The target is an MmcQ/YjbR family DNA-binding protein: MHETAKRLALELPFVELCWPFGPEFDVFKIGGKIFMLSSELCGVPFINLKSDPQKSLLNQQIYPSIKPGYHMNKKHWISVYPGDEISEALLHDLINDSWNLVIDGLAKRDQKRLRPDSTVNQ

The starting design is a 68-residue minibinder: MSPFSLEQLQELERELKEKAAEVERLIMIAHDVDPDDPLYPNLLVIGIRLDKGIFIAQNQIAEKKANQ

The predicted pose of the binder on its target:
């Protein structure tokens, strides 16, 4: 799960992988803001992602391995744990959603810079 | 086998849970204000380490009870 999520996140434009708090936490940023944090607790990997609150609640009901954000705002963040129901396609959608939600919170100039293809197609 | 008595382990678990709850409030403040501020991830590490301590204490409690 961790390696798949890392690959999917790094395929997105302008993503920075960094370790500002040590090697225990893979921190993925867009526009200087965290959109994915990857770590483990007692050998169990987890991935924290930003999510729309209503979509978050629905996903938590459907997928046992999706829970409220571990040590994060429970309304706007989720934690994804390993599970057979967590397909690569679902991870891709969740990671893309987080990347977009974080960009949406930036100044319009930064959004345009980080989404050049989207800006061109408008 | 754990060198702690069952009573010592139960006290450690209780105290670690209290500290984890205190740190959780600080983590939530930092995350709600700005998760990209360095306070958030530095508090997050503390919270995770406390949670690990709780897990270890709980496993040792289970071992002690299994040997009663």
């Amino acid at each position: 799960m961790h390696e798949t999520a890392k690959r999917l996140a790094l395929e997105l434009p302008f993503v920075e992988l960094c370790w500002p708090f040590g090697p225990e936490f893979d921190v993925f940023k867009i526009g200087g803001k965290i959109f994915m944090l990857s770590s483990e607790l007692c050998g169990v990997p987890f991935i924290n992602l930003k999510s729309d609150p209503q979509k978050s609640l629905l996903n938590q009901q459907i997928y046992p391995s999706i829970k409220p954000g571990y040590h994060m705002n429970k309304k706007h963040w989720i934690s994804v744990y390993p599970g057979d129901e967590i397909s690569e396609a679902l991870l891709h959608d969740l990671i893309n959603d987080s990347w977009n939600l974080v960009i949406d919170g930036l100044a319009k100039r930064d959004q345009k810079r980080l989404r050049p293809d989207s800006t061109v197609n408008q | 086998m754990s060198p702690f008595s069952l009573e010592q382990l139960q006290e450690l678990e209780r105290e670690l849970k209290e500290k984890a709850a205190e740190v959780e409030r600080l983590i939530m403040i930092a995350h709600d204000v700005d998760p990209d501020d360095p306070l958030y991830p530095n508090l997050l590490v503390i919270g995770i380490r406390l949670d690990k301590g709780i897990f270890i204490a709980q496993n040792q409690i289970a071992e002690k009870k299994a040997n009663q």

The site on the target combines strands and loops. One loop runs through Y70, H71, M72, N73 and K74, with W77 nearby. Around it lie the aromatic rings of F21 and F25, a lysine-bearing stretch from K29 to I34, and a patch formed by L41 and C42. The binder meets this surface with two helices and the loop between them.

All structures and binding outcomes here are computed by a model, not measured in the lab. Each mutant makes one change to the template, meaning the best design so far.

We begin with E to N at position 24, in the binder's first helix, where the glutamate hydrogen-bonds to target H71. Built from the starting design, this mutant is predicted to be the weaker binder. The model cannot place it reliably, so its contacts are unknown. Asparagine may be too short to stand in for glutamate.

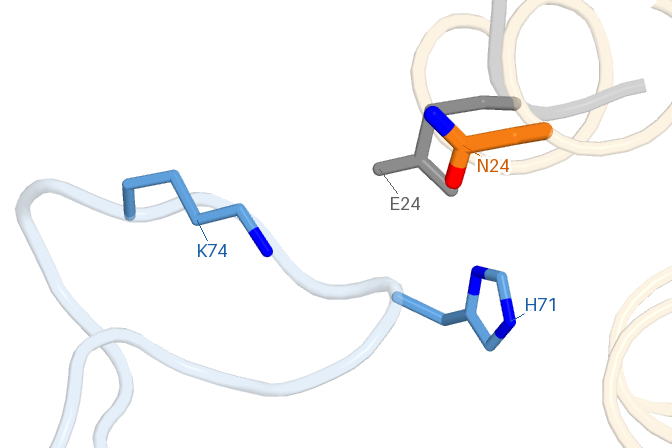
E to N at position 24, with the old side chain in gray, the new one in orange, and target H71 and K74 in blue. In every panel, a dashed line is a polar contact in that particular model; the discussion ignores those that don't recur across predictions.

In the binder's loop, D36 rests against target K33 and hydrogen-bonds to the backbone of target I34. As a variant of the template, D to Q at position 36 is a weaker binder in the prediction. No trustworthy arrangement of the complex emerges, but losing a negative charge beside the target's lysines is a plausible cause.

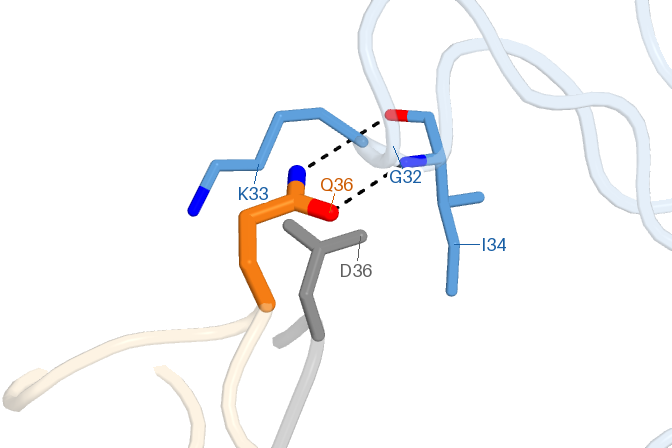
D to Q at position 36, with target G32, K33 and I34.

The binder is next altered by I to H at position 48, where the second helix lies against target F25 and Y70. Its predicted grip tightens, and this mutant becomes the template. Histidine keeps those contacts and adds a hydrogen bond to the backbone of target E40. Elsewhere, binder D36 gains a salt bridge to target K29, and binder Y40 meets target F21. The ring probably suits this spot because it can both pack against aromatics and offer a polar nitrogen to the backbone.

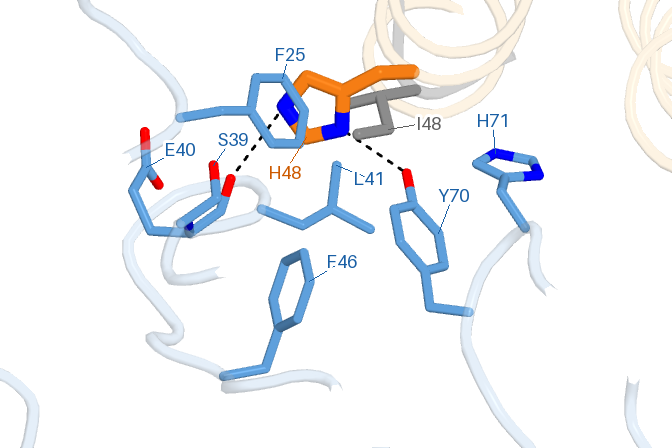
I to H at position 48, among target residues including F25, E40, L41 and Y70.

Binder G47, in the second helix, only grazes target H71. For G to L at position 47, the model expects binding to fall sharply. It finds no dependable way to dock the mutant. Glycine has no side chain, and leucine may demand room that the interface cannot spare.

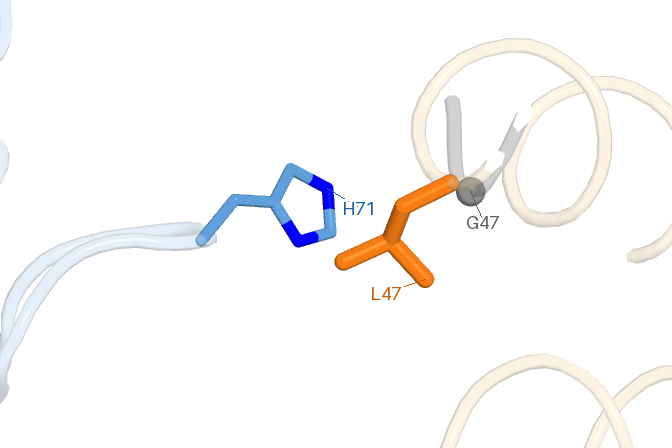
G to L at position 47, beside target H71.

On the first helix, binder M28 lies against target H71 and M72. After M to V at position 28, the binder is predicted to hold on more loosely than the template does. Valine only brushes target M72 and N73, although binder E24 now presses against H71. The short, branched side chain seems unable to span the gap that methionine fills.

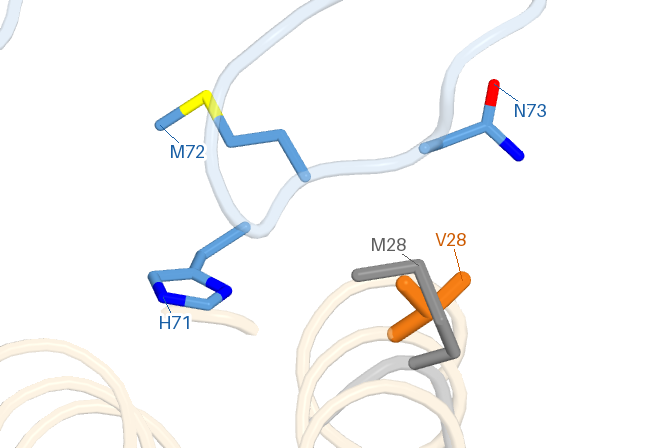
M to V at position 28, with target H71, M72 and N73.

G to I at position 47 again replaces the glycine that skims target H71. Think of it as a downgrade to predicted binding. Isoleucine does settle against H71, while binder L44 gains contact with target Y70 and binder H48 hydrogen-bonds to the target's E24. But the salt bridges from binder E24 to target K74 and from binder D36 to target K29 disappear, as does the contact of binder Y40 with target F21. The added bulk appears to shift the binder, buying local contact at the expense of the wider fit.

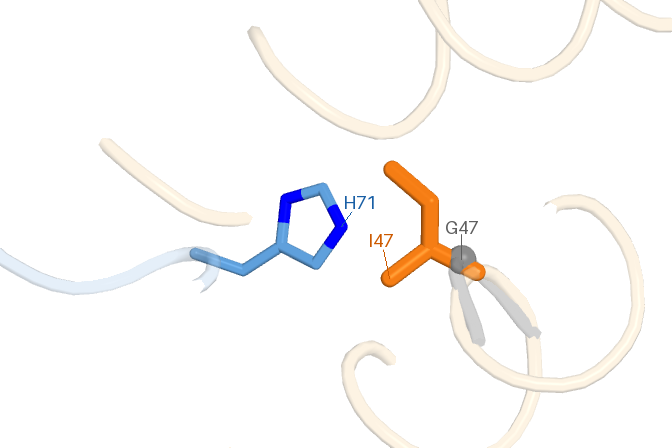
G to I at position 47, beside target H71.

I to V at position 27 trims a first-helix residue that leans on target H71. The mutant is predicted to be neither stronger nor weaker than the template, which keeps I27. Valine still reaches H71, though binder D36 loses touch with target K33. Isoleucine's extra carbon apparently adds little.

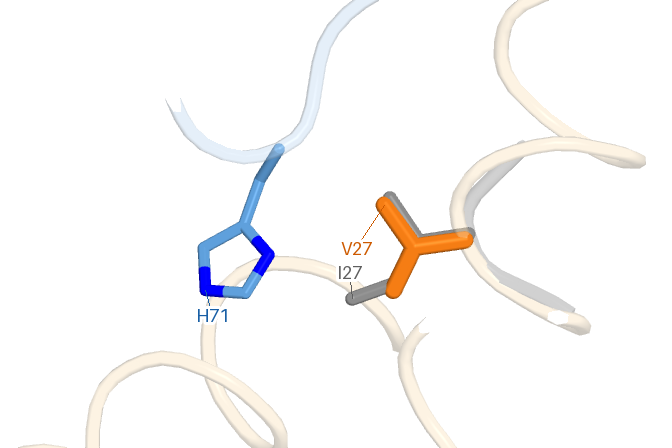
I to V at position 27, next to target H71.

Binder D36 now pairs with target K29, besides contacting K33 and the I34 backbone. With D to G at position 36, the template becomes a weaker binder in the model. Glycine makes no lasting contact with the target, and binder Y40 parts from target M72. The loop has probably lost an anchor, and glycine may also make it floppier.

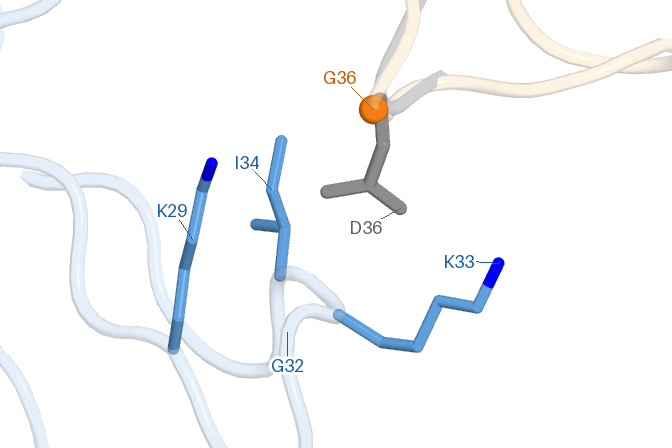
D to G at position 36, with target K29, G32, K33 and I34.

D to Q at position 51 alters a second-helix residue that sits against target L41 and Y70 and hydrogen-bonds to Y70 and H71. The binder's modelled grip is thereby loosened. Glutamine retains only the L41 contact, and binder Y40 comes away from target M72. A short, charged carboxylate seems to meet those hydrogen-bond partners in a way the longer, neutral amide cannot.

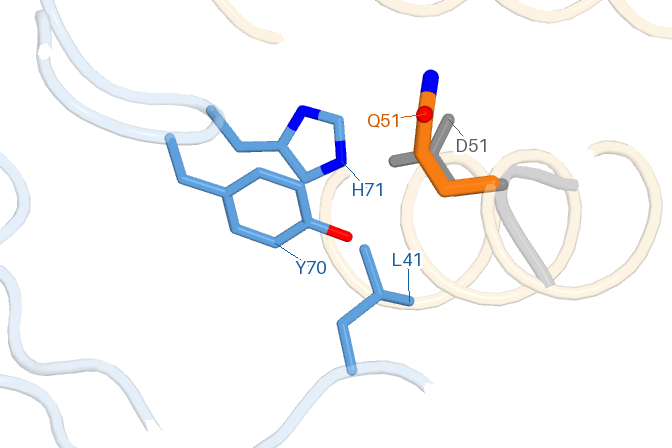
D to Q at position 51, with target L41, Y70 and H71.

For I to M at position 27, which replaces the isoleucine resting on target H71, the model expects binding to drop steeply. The mutant's placement is too uncertain to read contacts from. Since valine is tolerated here, the position may need a compact, branched side chain, with methionine reaching too far.

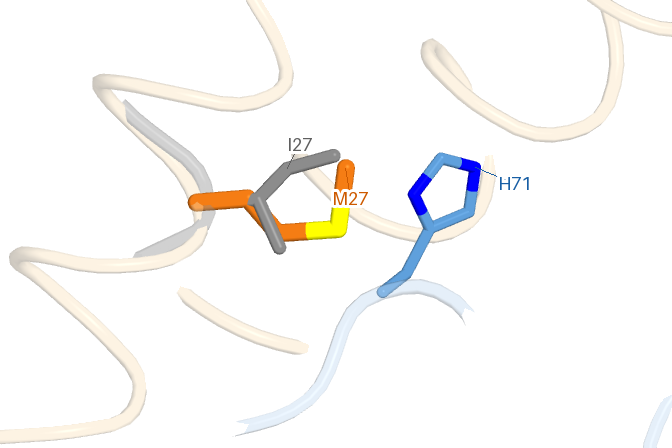
I to M at position 27, next to target H71.

In the template, binder E24 hydrogen-bonds to target H71 and forms a salt bridge with target K74. After E to D at position 24, the binder's computed hold is looser. Aspartate keeps the hydrogen bond and nestles against H71, but the salt bridge is gone. The charge is unchanged, so reach is the likely issue, which also fits the asparagine result.

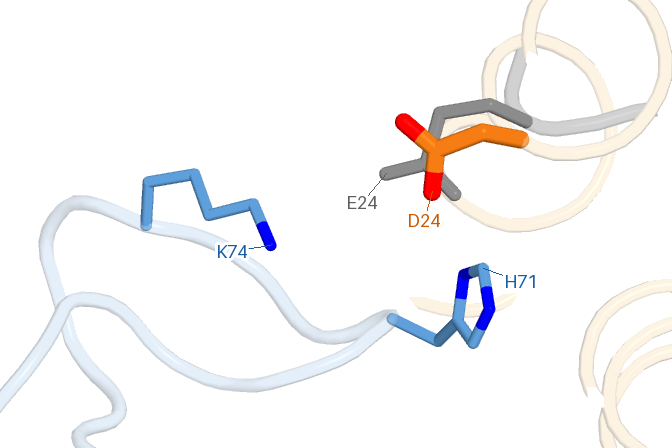
E to D at position 24, with target H71 and K74.

D to E at position 36 lengthens the loop residue that engages target K29, K33 and the I34 backbone. Think of this as a predicted upgrade to binding, and it is carried into the template. Glutamate makes the same salt bridge, packing contact and hydrogen bond, so the contacts alone do not explain the gain. Its extra length may let it make them with less strain.

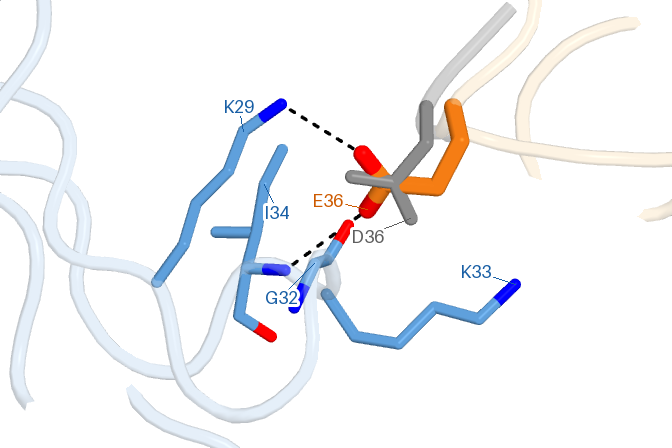
D to E at position 36, with target K29, G32, K33 and I34.

E to K at position 36 is built from that new template, reversing the charge that faces target K29, K33 and I34. It is expected to be the weaker binder. Lysine gives up those contacts for a faint touch on target G32, and binder Y40 loses target M72. Repulsion from the target's lysines is the likely reason, and the glutamine and glycine results likewise point to a need for negative charge.

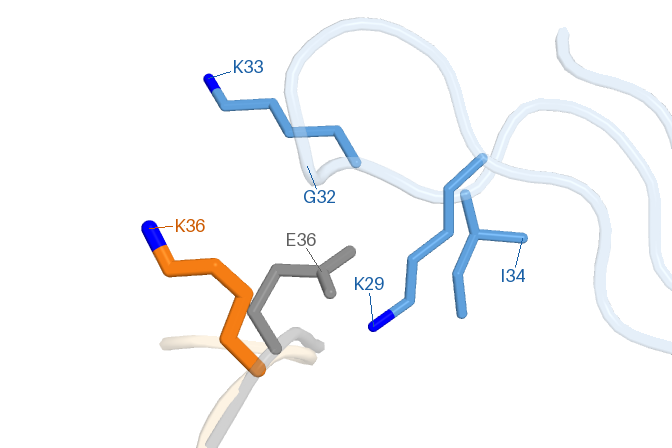
E to K at position 36, with target K29, G32, K33 and I34.

On the second helix, binder L44 sits among target F21, F25 and H71. As a variant of the template, L to Y at position 44 is a stronger binder in the prediction, and it takes over as template. Tyrosine keeps those neighbors, extends to target L37 and Y70, and hydrogen-bonds to target N48. Binder V45 gains contact with target F25, and binder H48 with target L41. In exchange, binder Y40 leaves target M72, and binder K52 loses a salt bridge to the target's E24. The larger ring probably fills this aromatic pocket more fully while its hydroxyl finds a polar partner.

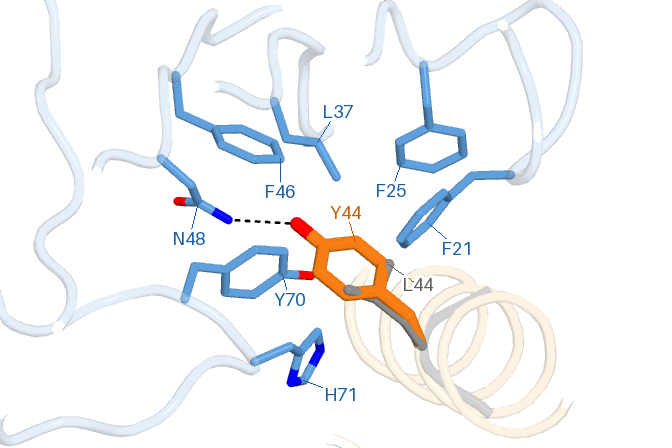
L to Y at position 44, among target residues including F21, F25, L37, N48, Y70 and H71.

The binder is then altered by G to K at position 47, where glycine lies just within reach of target Y70 and H71. Its predicted grip is greatly loosened, and the model settles on no convincing complex. A flexible, charged side chain now joins two hydrophobic ones in faring worse than glycine, which suggests that the trouble is size.

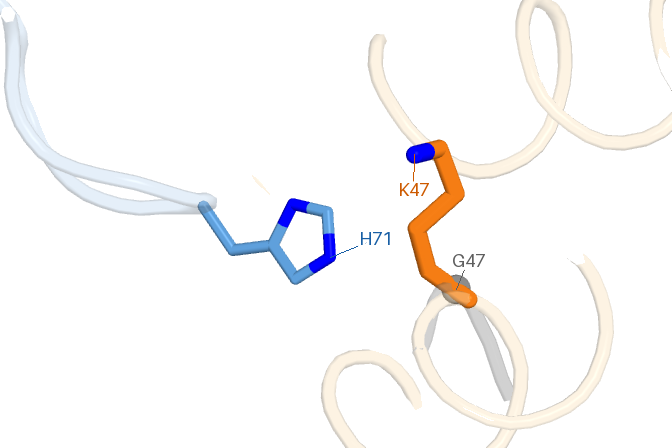
G to K at position 47, beside target H71.

Farther along the second helix, binder F55 touches target C42. For F to M at position 55, the model expects binding to hold, and the template keeps F55. Methionine contacts target L41 as well as C42, with no evident benefit. An aromatic ring seems unnecessary at this end of the interface.

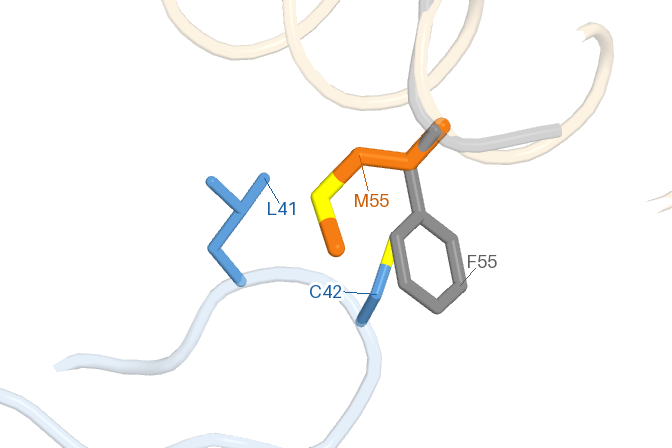
F to M at position 55, with target L41 and C42.

One helical turn away, binder K52 also rests on target C42. After K to M at position 52, the binder is predicted to hold on about as tightly as before, so the change is not adopted. Methionine keeps C42 and adds target L41. Lysine may be contributing mainly its hydrocarbon stem, which methionine can replace.

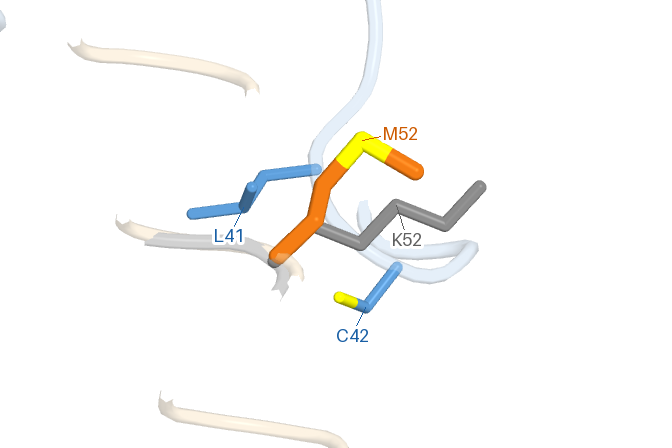
K to M at position 52, with target L41 and C42.

Y to Q at position 44 replaces the ring that sits among target F21, F25, L37, Y70 and H71 and hydrogen-bonds to target N48. This amounts to a large downgrade in predicted binding. Glutamine still touches F21, F25 and H71 but loses the rest, and binder H48 slips off target L41. Binder Y40 regains target M72 and binder R49 pairs with the target's E24, without making up the difference. A slim polar side chain is probably a poor filling for a pocket this hydrophobic.

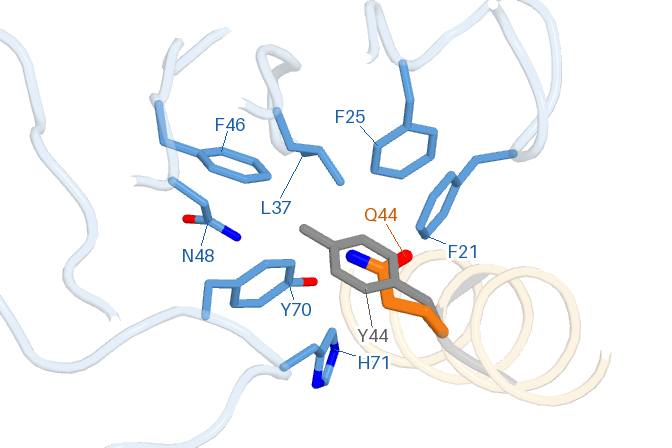
Y to Q at position 44, among target residues including F21, F25, L37, N48, Y70 and H71.

F to Y at position 55 adds a hydroxyl to the ring lying on target C42. The mutant is modelled as neither stronger nor weaker, and the template stays as it is. Tyrosine makes the same contact and its hydroxyl gains no partner on the target, consistent with a tolerant position.

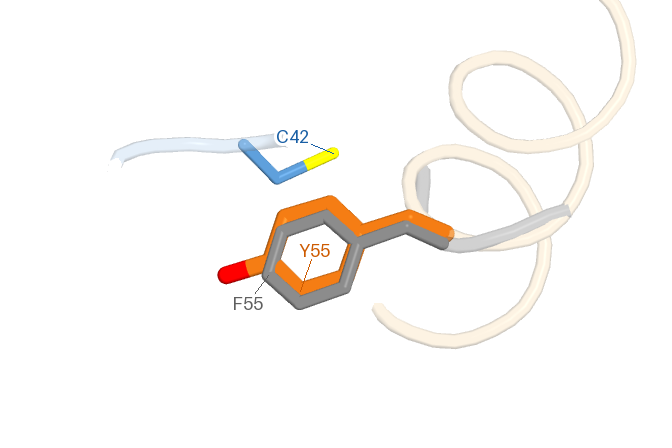
F to Y at position 55, beside target C42.

The best design overall carries I to H at position 48, D to E at position 36 and L to Y at position 44. It is predicted to bind far better than the start, and the model is confident about its interface.

Its sequence is: MSPFSLEQLQELERELKEKAAEVERLIMIAHDVDPEDPLYPNLYVIGHRLDKGIFIAQNQIAEKKANQ

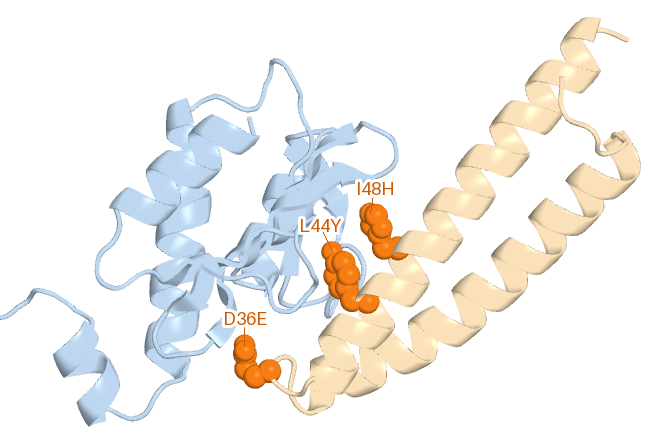
The whole final complex, with the target in pale blue, the binder in pale orange and the side chains that differ from the start as orange spheres.

What the predictions favor against this target is a binder that fits closely around target H71 and fills the aromatic pocket beside it. On the binder's second helix, that means tyrosine at 44 and histidine at 48, rings that combine packing with a hydrogen bond, and aspartate at 51 to meet target Y70 and H71. On the first helix, they favor the reach of glutamate at 24 and methionine at 28, with a compact isoleucine or valine at 27. In the loop, position 36 does best with a negative charge, preferably glutamate, facing target K29 and K33.

Binder positions 52 and 55 accept the substitutions tried, with no predicted gain. The changes to avoid, by the same predictions, are bulk in place of glycine at 47, methionine at 27, shorter side chains at 24 or 28, a neutral or positive residue at 36, and glutamine at 44 or 51.